The starting design was a 121-residue nanobody directed at an SbtR-like C-terminal domain-containing transcriptional regulator from Streptosporangiales, whose sequence here may cover a single domain. All structures and outcomes below reflect how a prediction model saw the interface, and none was measured in a laboratory. Residues are numbered sequentially along each chain, without an antibody numbering scheme.

Target sequence: MERGVEAAEAGLAEADPWAGLELYIRTCVGFRSGALAPVAGTIEVTDEMWRTARRATELADRLISRAREAGVLRSDATTLDVSLLMEQFSRPAPGTPGPEDQHVTQRLLVIALDGLRAPGTSELPGEPPNLEWY

Starting design: QVQLQESGGGLVQAGGSLRLSCAASGRTSRIDAVGWFRQAPGKEREFVAAINWRGGSTNYADSVKGRFTISRDNAKNTVYLQMNSLKPEDTAVYYCAAIRLFASGVAKYYWGQGTQVTVSS

A model of the two together, with the target as the first chain:
Amino acid sequence: MERGVEAAEAGLAEADPWAGLELYIRTCVGFRSGALAPVAGTIEVTDEMWRTARRATELADRLISRAREAGVLRSDATTLDVSLLMEQFSRPAPGTPGPEDQHVTQRLLVIALDGLRAPGTSELPGEPPNLEWY
Amino acid sequence: QVQLQESGGGLVQAGGSLRLSCAASGRTSRIDAVGWFRQAPGKEREFVAAINWRGGSTNYADSVKGRFTISRDNAKNTVYLQMNSLKPEDTAVYYCAAIRLFASGVAKYYWGQGTQVTVSS
């Protein structure tokens, strides 16, 4: 399943660059946190999976660039910053997640989205993350 | 950071067998899948086989189905490619690759240095 590609395409289809970026982020976080989260060991390892990750990256870069060029995303945030932030909301909660865990996740996600909006309040420390670190 | 080291390549006669190994080291807990690709001279690198790192599901290129088997030894962080009924067209440099998928679908790829497999007629 090309969930990241589909989410990015839906985001790019939104005329408002911020609304598109927000849709993308919320959709990606939703893949990992709800009933749609993949069961460990069930992810299909297909020829297409290896190819779609490159396309997902290209589309994510377009979403980020569009939002930055429109002045709605803080200028010091990169695609990898956003991806890593999403990762924090996609981590498994200890034990069985309940309705309160989802509620807290939604509140924290709104805070994170506000933090991504241009121009930002605080300067981000250091250089942007680099894929070579991972 | 993940390092991959291939071994097991060599020269074999058509109809023969080889087993390739790919030893993974470093922060392997975040890897989602490991696979094998191959590249013959003058050709593009092509998918051969892959295995889900945690659940063990597998996938194969049509050209190798029934002849090649990918497997993993969890204790050794090593992936194997058993290649049977080898043909001259299987001659290539075989690369081990790993992928980490981020929540966004963005990925980090890791590649080994490659190991030569030569199948003589």

The nanobody surrounded the target's helical W50 with framework residues F37 and F47, CDR2 residue A50, and CDR3 residues A97, I99 and Y109. CDR2 also lay along a target loop, where the binder's N52 and S57 hydrogen-bonded to the backbone of I43. The rest of CDR3 reached across the helices and the C-terminal tail. Its F102 rested against target L80, L84, L131 and Y134, while its R100 and K108 formed salt bridges with target E87 and E132, respectively.

## Position 101

Substituting L to Y at position 101 in CDR3 was predicted to be tolerated, with no clear change. The leucine had only grazed target A53, whereas the tyrosine lay against target M1 and M49 and hydrogen-bonded to the M49 backbone. Elsewhere, the binder's S57 moved its hydrogen bond from target I43 to V45, and contacts with target T46 and E87 were lost. The gains and losses may have cancelled out. The starting sequence remained the working design.

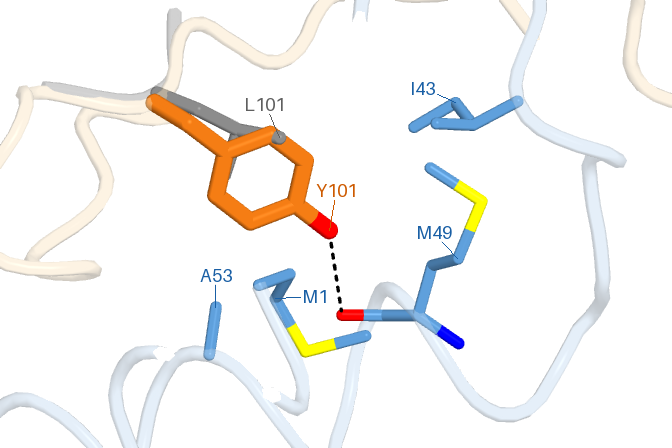
L to Y at binder position 101, with the old side chain in gray, the new one in orange, and target M1, I43, M49 and A53 in blue. In every panel, a dashed line is a polar contact in that particular model; the text follows the consensus of the predictions, so the two can differ.

## Positions 33 and 52

With A to Y at position 33 in CDR1 and N to Y at position 52 in CDR2, the modelled interface deteriorated. The alanine had sat at the edge of target V45, M49 and W50, and the asparagine had bonded to the target's I43 backbone. The new design could not be placed reliably on the target. Two large rings may have crowded this region, but neither was tested alone, and both were dropped.

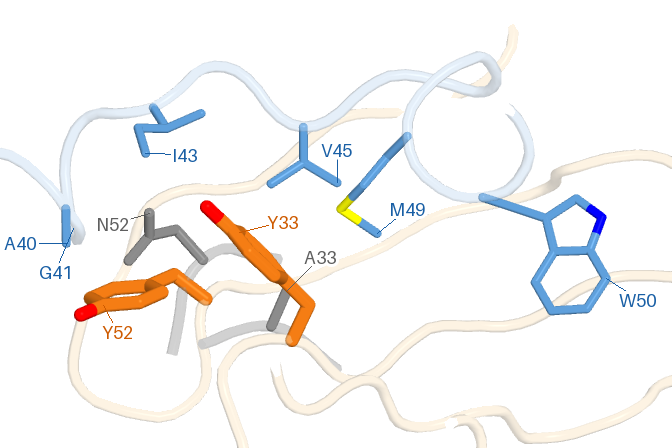
A to Y at position 33 and N to Y at position 52, shown with target G41, I43, V45, M49 and W50.

## Positions 52 and 101

The combination of N to D at position 52 and L to V at position 101 was predicted to strengthen binding. The aspartate lay against target I43, where the asparagine had made a backbone hydrogen bond and touched V45. The valine reached target M1, and the binder's N59 gained a hydrogen bond to the target's V45 backbone. Both new side chains are compact and may have let the loops settle more closely, although their contributions could not be separated. Both entered the working design.

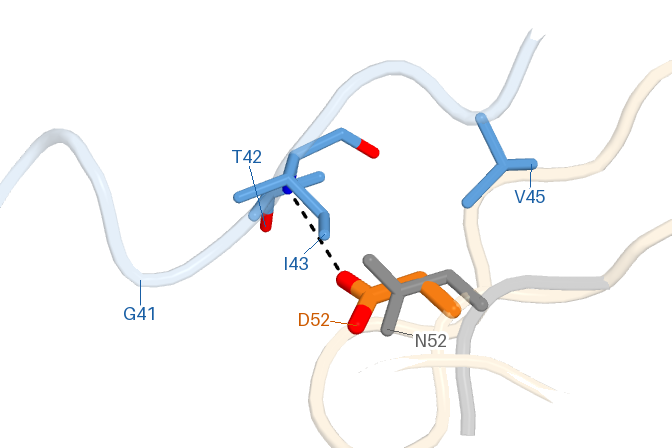
N to D at position 52, beside target G41, T42, I43 and V45.

## Positions 30 and 106

Changing R to Y at position 30 in CDR1 and V to P at position 106 in CDR3 was expected to reduce affinity sharply. In the working design, R30 formed a salt bridge with target E87 and V106 rested against target T57. After the change, no dependable binding arrangement emerged. Tyrosine lacks the positive charge, and proline restricts the backbone and removes its amide hydrogen, so either could have been responsible. Neither was kept.

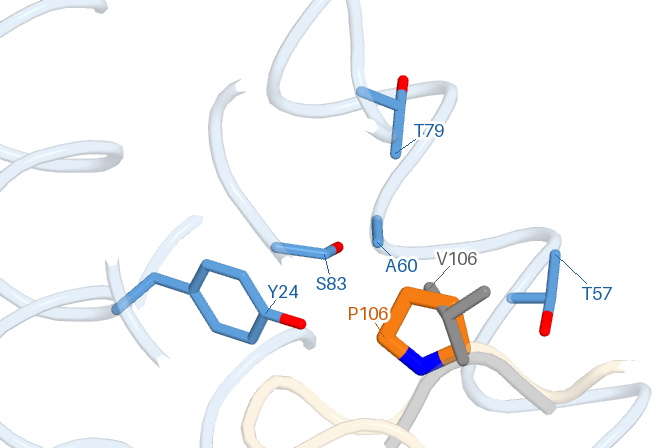
V to P at position 106, shown with target Y24, T57, A60, T79 and S83.

## Positions 30 and 106 again

Predicted affinity decreased with R to K at position 30 and V to N at position 106. The binder's placement was again too uncertain to tell what became of the contacts with target E87 and T57. Lysine preserves the charge but lacks arginine's broad hydrogen-bonding group, and asparagine puts a polar amide in place of a branched hydrocarbon. A positive charge at position 30 was thus not enough to sustain this pair, and the working design stayed as it was.

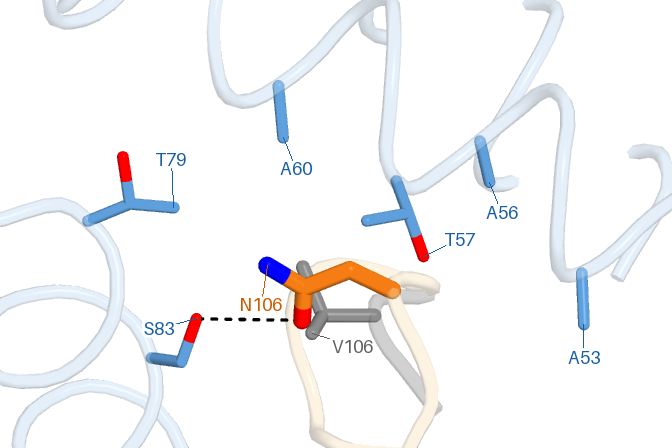
V to N at position 106, among target A53, A56, T57, A60, T79 and S83.

## Position 107

The modelled interface improved with A to G at position 107 in CDR3. Both residues made only marginal contact with target A53, T57 and L131. Nearby, the binder's Y109 came to rest against target A53, while its N59 lost the hydrogen bond to target V45. These small shifts do not fully explain the gain, but removing the methyl group may have given the loop room or backbone freedom to fit the helix. The glycine was carried forward.

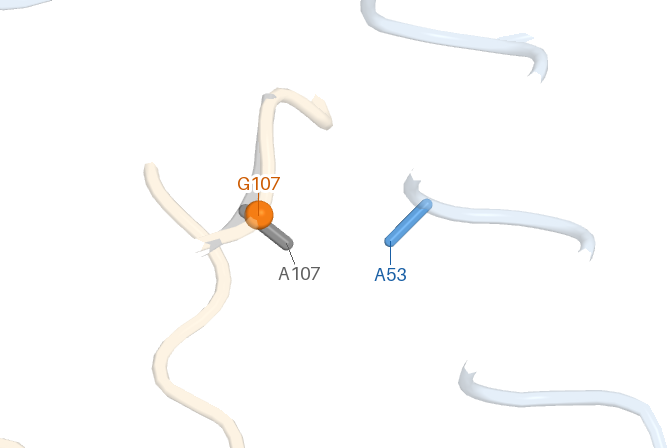
A to G at position 107, next to target A53.

## Position 99

Replacing I with L at position 99 in CDR3 was predicted to be damaging. The leucine kept the isoleucine's contacts with target M49 and W50 and added one with A53, which the binder's Y109 no longer touched. The two side chains are equal in size but branch at different carbons, so shape probably mattered in this closely fitted spot. The isoleucine stayed.

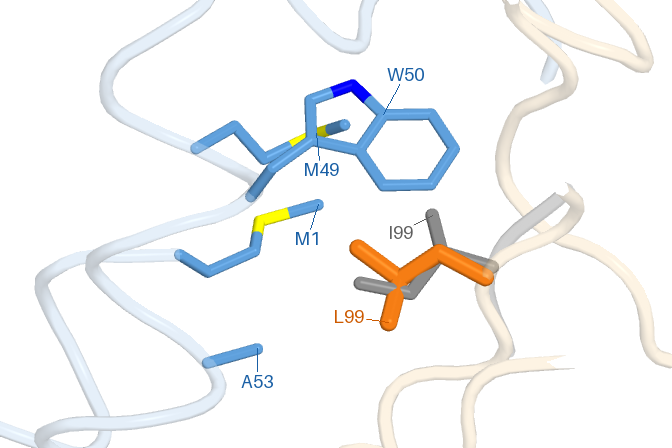
I to L at position 99, with target M1, M49, W50 and A53.

## Position 52

A substitution of D to E at position 52 was predicted to weaken binding. In the model of the current working design, the aspartate both touched target I43 and hydrogen-bonded to its backbone. The glutamate still touched I43 but reached on to target G41 and bonded to that backbone instead. The binder also lost the contacts of A97 with target W50 and of Y109 with target A53. Since the charge was unchanged, the extra length may have nudged the binder out of position. The aspartate was retained.

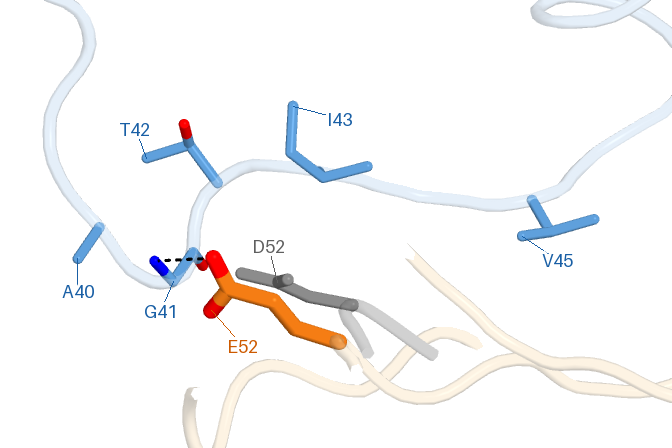
D to E at position 52, alongside target G41, T42, I43 and V45.

## Position 109

Changing Y to E at position 109 in CDR3 was expected to enhance affinity greatly. The tyrosine had leaned on target W50 and A53 and hydrogen-bonded to the backbone of target W50 and R54. The glutamate gave up those bonds and the A53 contact, but stayed against W50 and lay along the target's R54, forming a salt bridge with it. Pairing with that positive charge probably accounted for the gain, with the glutamate's methylene groups still supplying some nonpolar contact. This became the working design.

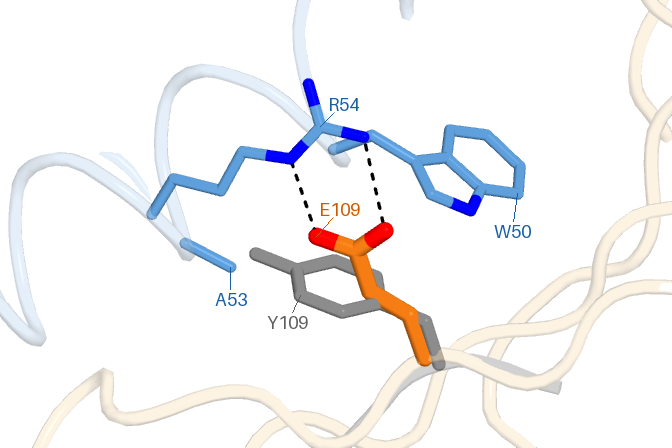
Y to E at position 109, shown with target W50, A53 and R54.

## Positions 100 and 104

Together, R to F at position 100 and S to T at position 104, both in CDR3, were expected to reduce affinity. The phenylalanine only brushed target E87, with which the arginine had formed a salt bridge. The threonine preserved the serine's hydrogen bond to target S83 and its contact with M86, and it touched target Y24 and C28, but the backbone hydrogen bond to Y24 disappeared. Other contacts shifted around the target's tail, where the binder's F102 left Y134. Losing the charge pair is a plausible cause, though the threonine may have contributed. Both substitutions were discarded.

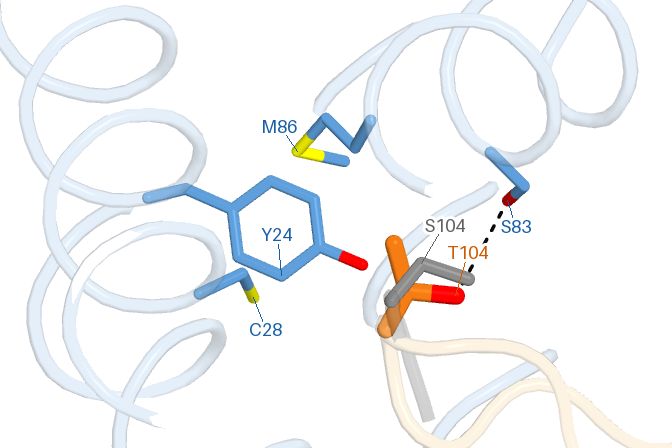
S to T at position 104, with target Y24, C28, S83 and M86.

## Position 51

Predicted affinity was essentially unchanged by I to L at position 51 in CDR2. Either side chain barely reached target V45, and the only other difference was that the binder's V101 lost contact with target M1. Branching seemed to matter little this far toward the edge of the interface. The working design kept its isoleucine.

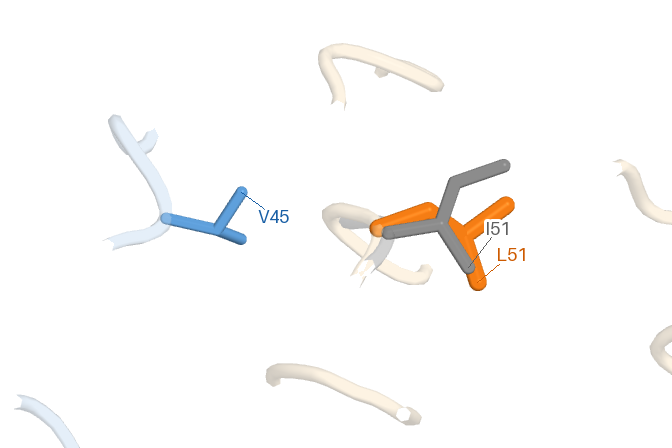
I to L at position 51, near target V45.

## Position 102

With F to K at position 102 in CDR3, the modelled interface deteriorated severely. The phenylalanine had nestled among target L84, E87, L131 and Y134. The lysine formed a salt bridge with E87 but left the hydrophobic residues, and the neighbouring binder residue A103 lost its contact and backbone hydrogen bond with E87. A few contacts appeared elsewhere, including some with the target's tail. A new charge pair evidently could not replace an aromatic ring in this largely nonpolar site, and the lysine was not adopted.

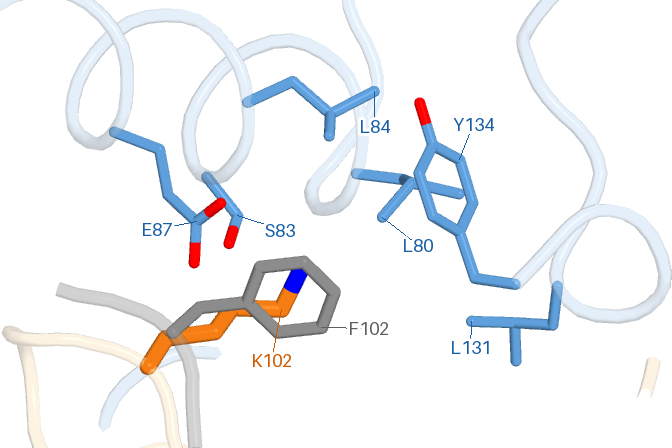
F to K at position 102, among target L80, S83, L84, E87, L131 and Y134.

## Position 103

Predicted affinity fell when A was changed to S at position 103 in CDR3. The alanine had fitted against target R32 and E87. The serine kept the backbone hydrogen bond to E87 and added hydrogen bonds to target E87 and S90, but lost the close packing. A hydroxyl must shed water to enter an interface, and the new bonds may not have repaid that cost. The alanine remained.

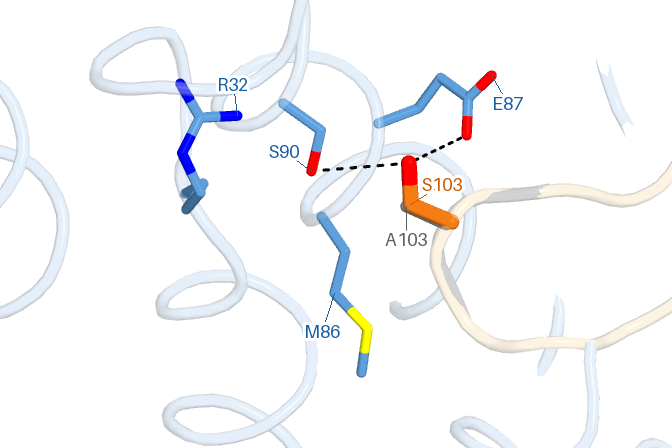
A to S at position 103, with target R32, M86, E87 and S90.

## Position 35

Substituting G to F at position 35 in CDR1 was predicted to weaken binding. The glycine had scarcely touched target W50, whereas the ring pressed against target T46, M49 and W50. Some contacts formed with target V45 and E132, but the binder's A50, F102 and E109 lost their packing against target W50, Y134 and R54, respectively. The ring may have acted as a wedge, displacing contacts that already fitted well. The working design kept the glycine.

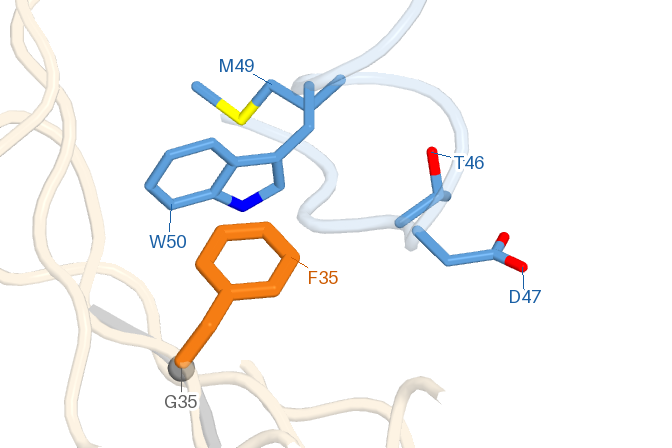
G to F at position 35, facing target T46, D47, M49 and W50.

## Positions 97 and 109

The pairing of A to Y at position 97 and E to A at position 109, both in CDR3, was predicted to be highly damaging. Both original residues had touched target W50, and the glutamate had also paired with target R54. Neither replacement held a consistent contact with the target. The binder's A50 and F102 also lost target W50 and Y134, while new contacts formed at target G41 and I43. Removing the salt bridge probably hurt, given the earlier result at position 109, but the bulky tyrosine could also have disturbed the W50 site. Neither was carried forward.

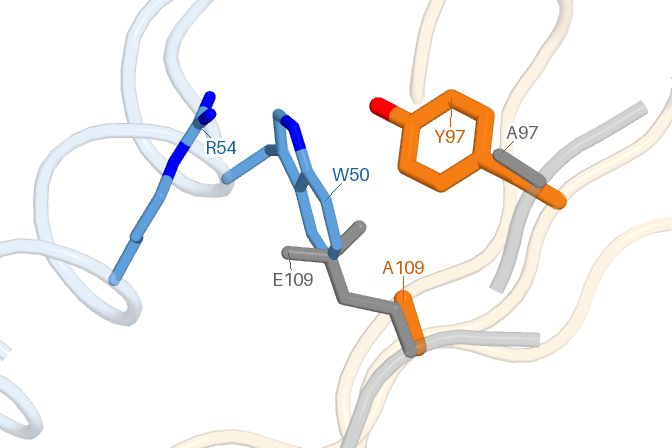
E to A at position 109 and A to Y at position 97, with target W50 and R54.

## Positions 51 and 101

The modelled interface deteriorated with I to L at position 51 and V to W at position 101. Position 51 remained at the fringe of target V45, while the tryptophan kept the valine's contact with target M1 and added M49. Because the leucine alone had been neutral, the tryptophan was the likelier cause. The contacts do not show why, and bulk is an incomplete explanation, since tyrosine had been tolerated here in the starting design. The working design was unchanged.

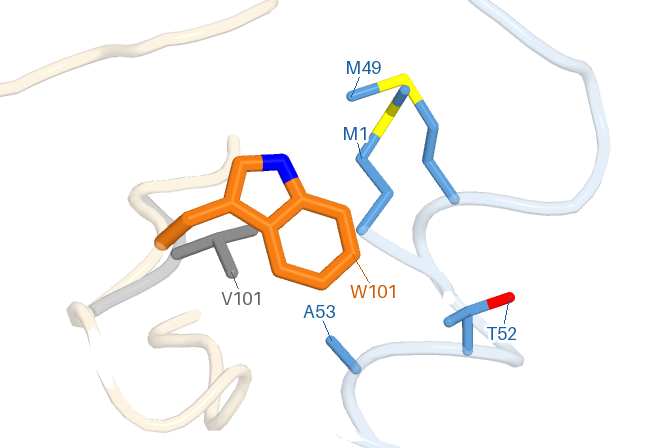
V to W at position 101, shown with target M1, M49, T52 and A53.

## Position 100

A change of R to K at position 100 was predicted to leave binding about the same. The lysine formed a salt bridge with target E87, just as the arginine had, suggesting that either positive side chain could serve. With no clear gain, the arginine stayed.

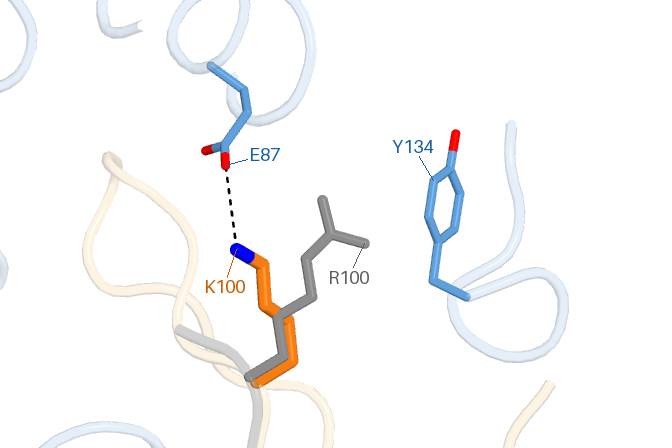
R to K at position 100, with target E87 and Y134.

## The final design and what the target favors

The best design overall carried N to D at position 52, L to V at position 101, A to G at position 107 and Y to E at position 109. Its interface was modelled with confidence, and its predicted binding was much stronger than that of the starting design.

Final design: QVQLQESGGGLVQAGGSLRLSCAASGRTSRIDAVGWFRQAPGKEREFVAAIDWRGGSTNYADSVKGRFTISRDNAKNTVYLQMNSLKPEDTAVYYCAAIRVFASGVGKEYWGQGTQVTVSS

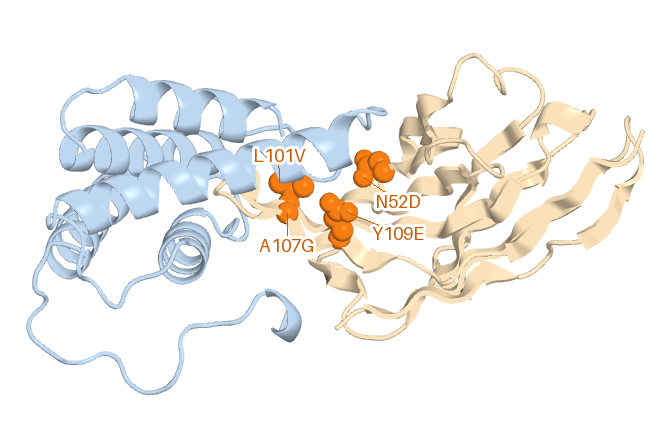
The whole final complex, with the target in pale blue, the binder in pale orange, and the side chains that differ from the start as orange spheres.

The predictions favored a binder that enclosed target W50 with F37, A50, A97 and I99, leaving glycine at position 35 and placing a glutamate at position 109 to pair with target R54. They also favored an aromatic ring at position 102 against target L84, L131 and Y134. Around target E87, the preferred arrangement had arginine or lysine at position 100, alanine at position 103 and the original arginine at position 30, although that last residue was never varied alone. A short aspartate at position 52 suited the target's I43 loop, and glycine suited position 107. The valines at positions 101 and 106 and the serine at position 104 belonged to the favored design, with less direct evidence for each.

The predictions argued against adding large rings around target W50, lengthening the side chain at position 52, changing the branching at position 99, or trading nonpolar packing for polar bonds at positions 102 and 103. Extra contacts often brought no predicted benefit, and the clearest gain came from matching a target charge while keeping the neighbouring contact with W50.